Antibody design against LAF_0524

A tryptophan on a helix is the landmark of this site on LAF_0524, a UPF0473 protein from Limosilactobacillus fermentum. The site also takes in an exposed strand and a strongly acidic stretch.

Target sequence: MSEQTPRDDGEIFTLVDEAGNEELYKEAMRFQSPETGKWYICLYPLDEENDEEVGIQAFAFEEPTSEEDELELLPIENDAEWEMVQEVLNTFIDDDGNFNA

Starting antibody Fv: VH: EVQLVESGGGLVQPGGSLRLSCAASGFTFKRRLMNWVRQAPGKGLEWVGEIEDKANGYTTHYAESVKGRFTISRDDSKNSLYLQMNSLKTEDTAVYYCARGPSKGRIWIPGPGAKYPWGQGTTVTVSS VL: DIVMTQTPLSLSVTPGQPASISCKSSQSLQYNKKNTKLNWVLQKPGQSPQRLIYEASKRVSGVPDRFSGSGSGTDFTLKISRVEAEDVGVYYCMQDLSLWTFGQGTKLEIK

Co-folded model of the target and the binder:
Amino acid sequence: MSEQTPRDDGEIFTLVDEAGNEELYKEAMRFQSPETGKWYICLYPLDEENDEEVGIQAFAFEEPTSEEDELELLPIENDAEWEMVQEVLNTFIDDDGNFNA
Amino acid sequence: EVQLVESGGGLVQPGGSLRLSCAASGFTFKRRLMNWVRQAPGKGLEWVGEIEDKANGYTTHYAESVKGRFTISRDDSKNSLYLQMNSLKTEDTAVYYCARGPSKGRIWIPGPGAKYPWGQGTTVTVSS
Amino acid sequence: DIVMTQTPLSLSVTPGQPASISCKSSQSLQYNKKNTKLNWVLQKPGQSPQRLIYEASKRVSGVPDRFSGSGSGTDFTLKISRVEAEDVGVYYCMQDLSLWTFGQGTKLEIK
């Protein structure tokens, strides 16, 4: 199992909203929970990349079995999981408030 | 640059109505929870209410002091926030500010240069 | 509602000296182990409020490092290591755990 590290090359994802509109999202980071072994990915809307702050939306996923497989993003519906993702993201915010992933 | 500009304040008699506007620019307004905050002359800051973004159903919440009299709405296509104030009382005399808040379901992370400005405020005077 | 209580309500400080403002909440502002929903807001004379500190201790970008926030649970402190003339104004603590609630404000003046 590889160690979790923040990605520096940010992958682009297409998400579909409730009305069927496609929106582009950029990867901020991904990580594996040491407690459960589950993988999580944190995304933000690409049209927010130049905003003074971005709103992270997080998903669970399973590692693809081949490099050609696409990530299947799964909703986080458990409040405890959501809180854990917030805690992980907070470890990358320094005392000046900057995100360093 | 993030900007919030309130307008629509003025002098109104008790029992009257007034509608305030807040024009937003420099950020993605449609995904933000928005707040109204007021400050009576010589007094501290008082939260008035909030409206959530579309993904959270545009749900509103109000301070008890204004519930039933004030209505918050938004128009995401115009990047605008509104406060409809009815049955105004002299206690509603204040400077009214709009301010951006974090929407539910997202973790908000500052980028370089984030300042979190409030608007300049618009003054409402309720007096006979 | 979560009640926020500030002390002192007024503070007069000689330039270059430290200042400290306390804020207490009626219930814990911990959302989880790492997330504390406590903010410090400054309103300079004639200006709109501006946020200085979020998450109890994190400075908003551009806020000088002489401002520091600390605390957890229900007890919080804003410190200014060396007060400057531009620091005058009214300081509010604000919780954003459940809607918004402000402390009464602390007026900082230069002696």

Every binding outcome here is computed from structures that are themselves predicted, so nothing is measured. Heavy and light chain residues carry the prefixes H: and L:, target residues have none, and numbering is sequential along each chain.

Initially, CDR-H3 pairs its backbone with V54 and I56, while heavy chain arginines meet the acidic residues. Each design is built on and compared with the parent sequence, the best so far.

1. The substitutions are H:R106→L, H:W108→S and L:N32→R. In the parent, H:R106 hydrogen-bonds to Y25, Q57 and the G55 backbone, H:W108 covers E53 through G55, and L:N32 touches E87. As modeled, the combination greatly impairs binding. No reliable complex emerges; lost strand contacts may be responsible, but the three effects cannot be separated.

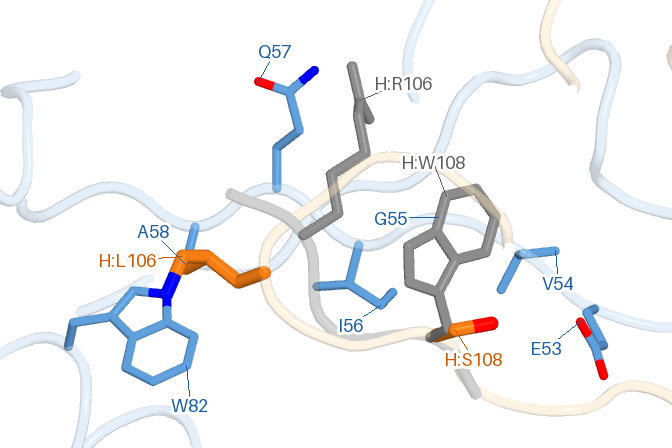
H:R106→L and H:W108→S near E53 through Q57, with old side chains gray, new ones orange and target residues blue. Dashes in these pictures mark polar contacts in a single prediction; only those that persist from model to model count as bonds in the text.

2. H:R106→H alone replaces that arginine, which also rests against G55 and I56. Under this substitution, predicted affinity drops sharply. The binder has no dependable placement, perhaps because histidine is too short to reproduce the arginine's contacts.

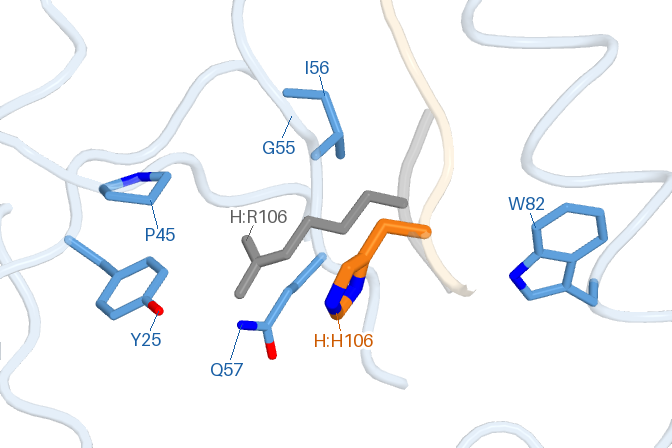
H:R106→H beside Y25, G55, I56 and Q57.

3. This design combines H:R100→Y, H:I107→Y and L:N32→H. H:R100 forms salt bridges with E52 and E53, H:I107 nestles against W82, V85, Q86 and L89, and L:N32 meets E87. In this variant, the predicted association is far weaker than in the parent sequence. The geometry is uncertain, though lost charge pairing or a buried hydroxyl could contribute.

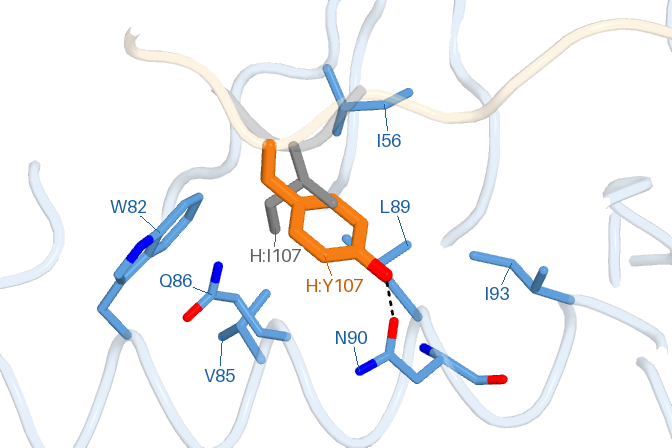
H:I107→Y among W82, V85, Q86 and L89.

4. H:I109→K replaces a side chain lying against I56 and F99. The computed consequence for complex formation is a loss. Lysine keeps the backbone bond to V54 and adds hydrogen bonds to G97 and N98, but leaves I56. Those polar gains probably fail to repay the lost hydrophobic packing.

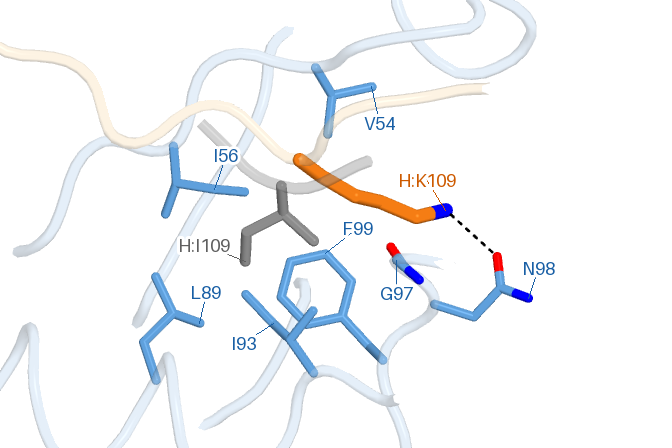
H:I109→K with I56, G97, N98 and F99.

5. Next come H:T28→V, H:R106→Y and H:I109→V. The threonine touches E48 and hydrogen-bonds to D51, the arginine bonds to Y25, G55 and Q57, and the isoleucine contacts I56 and F99. This sequence is predicted to bind more tightly and becomes the parent. H:V28 keeps only E48, H:Y106 lies along G55 through Q57, and H:V109 preserves the isoleucine's contacts. H:R100 gains a salt bridge to D51. Aromatic packing may offset the lost hydrogen bonds, but no substitution earns individual credit.

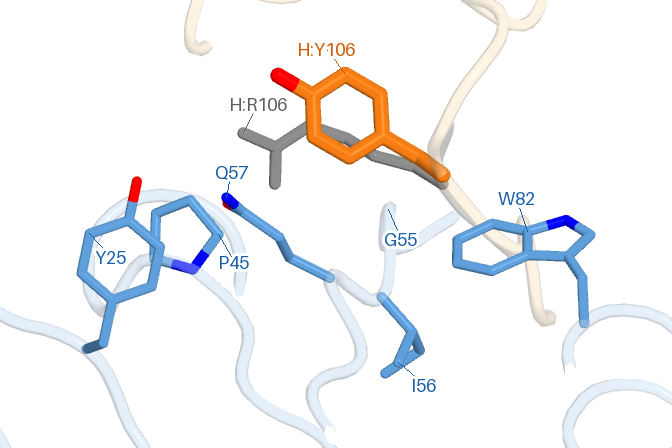
H:R106→Y beside Y25, G55, I56 and Q57.

6. H:I107→F, H:G111→K and L:K34→R alter the residue facing W82, a glycine backbone-bonded to E52, and a lysine grazing N90. In the model, the trio appears to impair binding severely. Without a trustworthy complex, contacts cannot explain why.

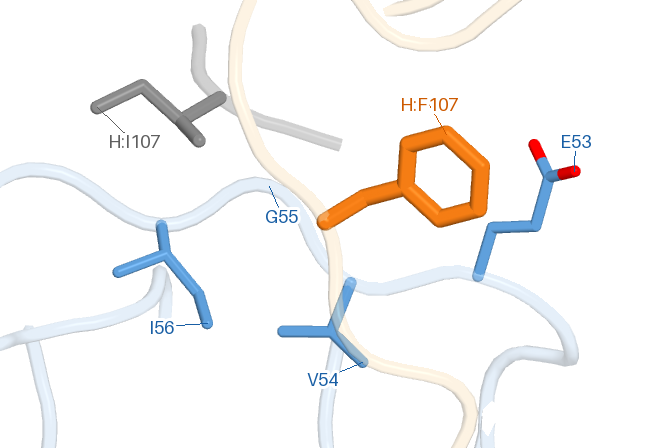
H:I107→F near E53 through I56, with the old binder overlaid on the new pose.

7. H:Y106→R and H:V109→I restore two starting residues, alongside L:L99→Y. The parent's tyrosine follows G55 through Q57, its valine meets I56 and F99, and L:L99 has no stable partner. Under these substitutions, computed affinity falls steeply. The arginine recovers its hydrogen bonds, the isoleucine adds I93, and L:Y99 stays unengaged. The H:R100 bridge to D51 disappears, but the contacts do not clearly explain so large a fall.

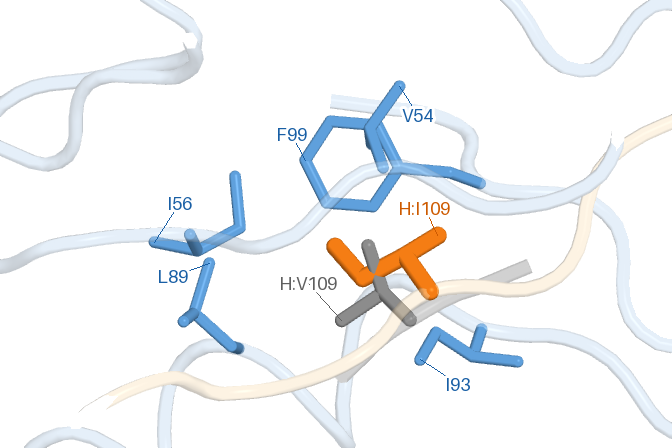
H:V109→I among V54, I56, I93 and F99.

8. H:W108→S, H:V109→W and H:P112→H replace residues touching, respectively, E53 through G55, I56 and F99, and E49 and N50. This variant's modeled hold on the target is weaker than the parent's. The binder shifts: H:S108 pairs with the F99 backbone, H:W109 pairs with E52 and touches Y44 and V54, and H:H112 meets E52. Moving the bulky ring one position along probably disturbs the strand pairing.

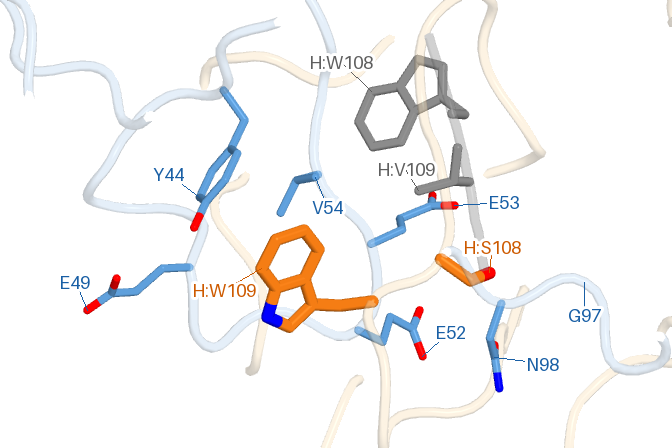
H:V109→W and H:W108→S near Y44, E52, V54 and N98, with the old binder overlaid on the new pose.

9. Here H:I107→F comes with H:K115→N and L:N32→S. The isoleucine sits against the W82 helix, while the other two only brush E52 and Q86, respectively. The predicted result is a loss of binding. Phenylalanine reaches N90 and I93, H:N115 makes a backbone bond to E52, and L:S32 skims E83 and N90. However, the binder moves and H:R32 and H:R100 lose bridges to E53 and D51, which may outweigh the added packing.

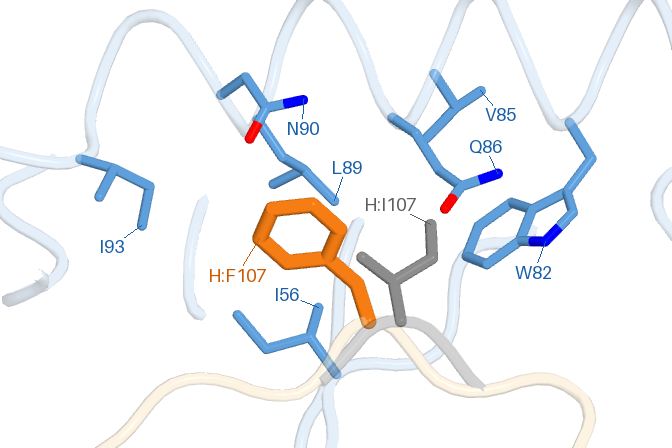
H:I107→F among W82, L89, N90 and I93.

10. H:G105→R changes a glycine in faint contact with I56 and W82. The resulting sequence is expected to bind far more loosely. No convincing arrangement is found, suggesting that the loop needs glycine's small size or backbone freedom here.

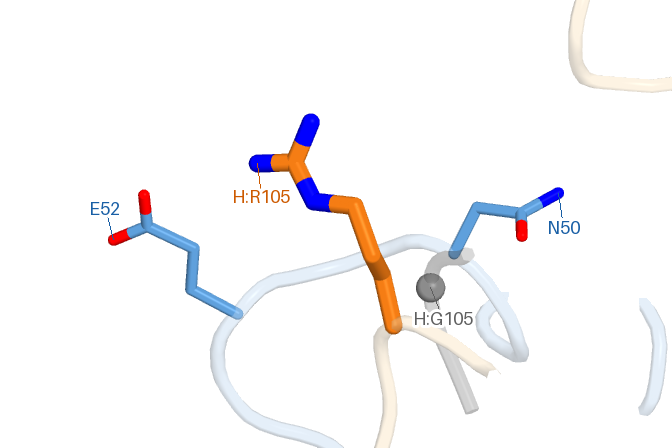
H:G105→R near N50 and E52, with the old binder overlaid on the new pose.

11. Consider H:K30→Y, H:R31→K and H:V109→F. H:K30 pairs with E23; H:R31 pairs with E48, touches P45 and bonds to the G55 backbone; H:V109 contacts I56 and F99. Modeled together, the substitutions greatly impair binding. No placement is reliable, and both lost charge pairing and crowding near F99 are plausible causes.

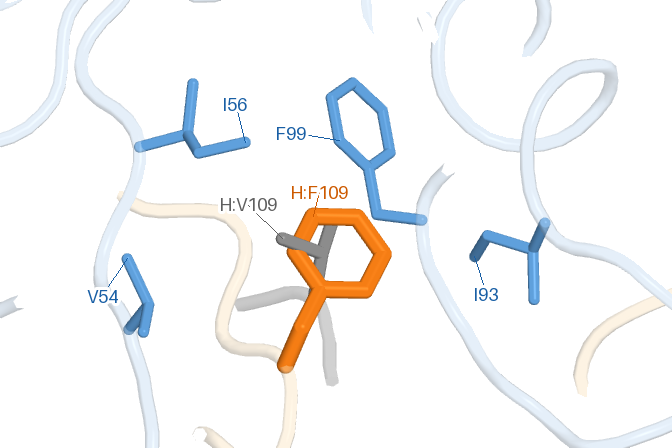
H:V109→F among V54, I56, I93 and F99.

12. H:R31→N, H:Y116→N and L:K58→I replace the arginine paired with E48, a tyrosine against E52, and a lysine just reaching I93. Under this set, predicted affinity moves far downward. The complex is poorly defined, but removing two positive charges probably reduces attraction to this acidic target.

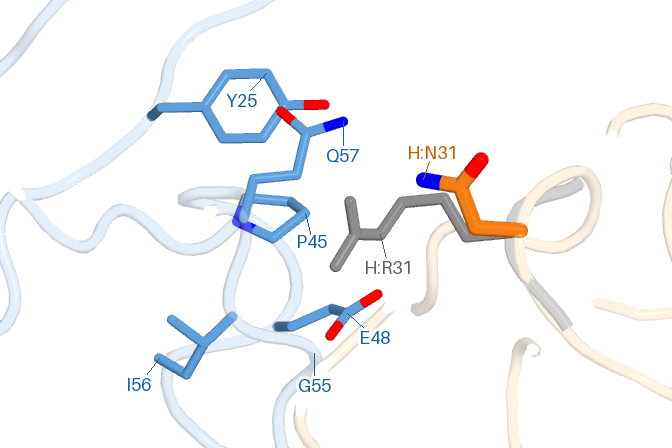
H:R31→N near Y25, P45, E48 and G55.

13. H:I107→F and H:G111→K now accompany H:P112→E. In the parent, the isoleucine faces the W82 helix, the glycine bonds to E52, and the proline touches E49 and N50. In this variant the predicted association is stronger, and it becomes the parent sequence. H:F107 spreads to N90 and I93, H:K111 keeps E52 and adds a hydrogen bond to the E49 backbone, and H:E112 finds no consistent partner. Design 6 shares the first two substitutions, so replacing the proline or retaining L:K34 apparently matters; a freer loop may accommodate the larger residues.

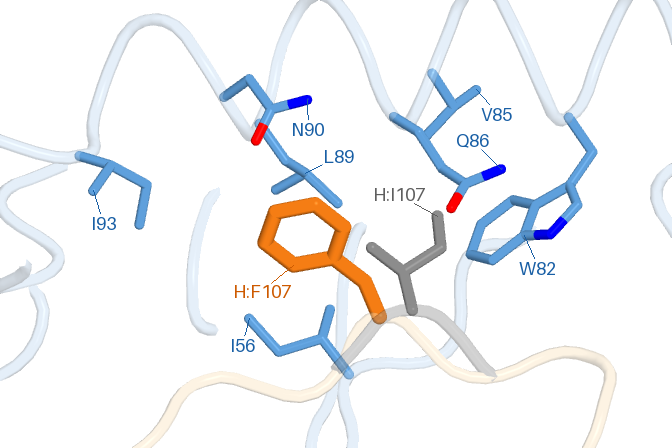
H:I107→F with I56, W82, L89, N90 and I93.

14. H:Y106→R alone replaces the tyrosine resting on G55 and Q57. This sequence is predicted to bind slightly more tightly and is carried forward. Arginine hydrogen-bonds to Y25 and Q57, and H:P110 gains a backbone bond to F99, while H:K30 loses E23. That trade may explain the modest margin. Arginine here is thus unlikely to account for design 7 by itself.

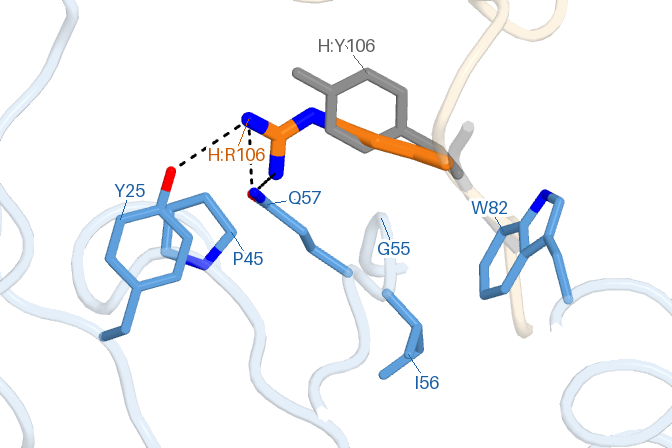
H:Y106→R beside Y25, G55 and Q57.

15. H:R106→Y, H:F107→I and H:E112→D change the arginine bonded to Y25 and Q57, the ring against W82, Q86 and L89, and a glutamate now backbone-paired with E52. The modeled combination greatly impairs binding. H:Y106 touches G55 and Q57, and H:I107 retains the helix contacts, but H:D112 pairs with the D96 backbone, bringing like charges together. H:V109 also leaves I56 and F99. Repulsion and lost packing are likely contributors.

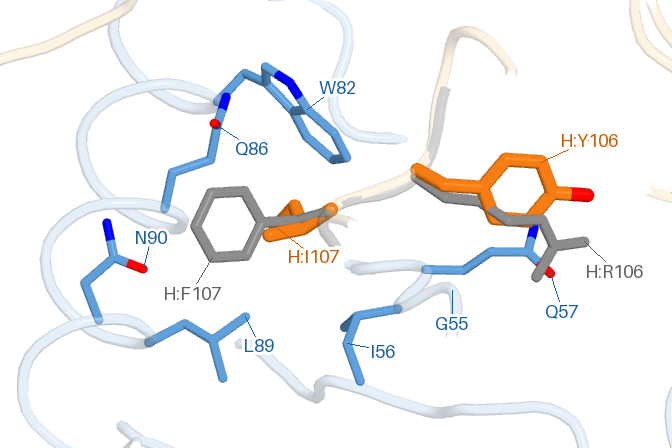
H:F107→I and H:R106→Y near G55, Q57, W82 and L89.

Design 14 is the best overall, with predicted binding far better than at the start. It carries H:T28→V, H:I107→F, H:I109→V, H:G111→K and H:P112→E.

Final sequence: VH: EVQLVESGGGLVQPGGSLRLSCAASGFVFKRRLMNWVRQAPGKGLEWVGEIEDKANGYTTHYAESVKGRFTISRDDSKNSLYLQMNSLKTEDTAVYYCARGPSKGRFWVPKEGAKYPWGQGTTVTVSS VL: DIVMTQTPLSLSVTPGQPASISCKSSQSLQYNKKNTKLNWVLQKPGQSPQRLIYEASKRVSGVPDRFSGSGSGTDFTLKISRVEAEDVGVYYCMQDLSLWTFGQGTKLEIK

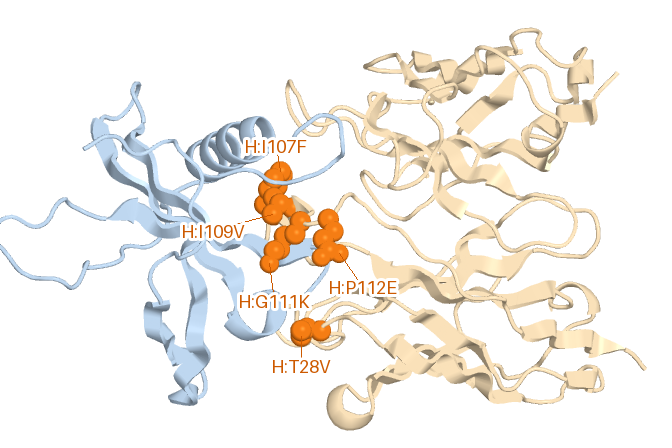
The final complex, with the target pale blue, the binder pale orange and side chains differing from the start as orange spheres.

The predictions favor a CDR-H3 whose backbone pairs with the target: H:107 with I56, H:109 with V54, H:110 with F99, and H:111 and H:112 with E52. Its preferred side chains are hydrophobic at H:107 against the W82 helix and compact and aliphatic at H:109 against I56 and F99, with H:W108 covering the strand. Phenylalanine at H:107 features in a gain only alongside H:K111 and H:E112. H:106 suits arginine, with tyrosine close behind. Around this core, arginines at H:31, H:32 and H:100 complement D47, E48, E52 and E53, while the light chain makes peripheral contacts.

Single substitutions argue against arginine at H:105, histidine at H:106 and lysine at H:109. Less directly, the predictions for combined substitutions discourage large aromatics at H:109, removing H:W108, stripping positive charge from the interface, and placing an acidic side chain beside D96.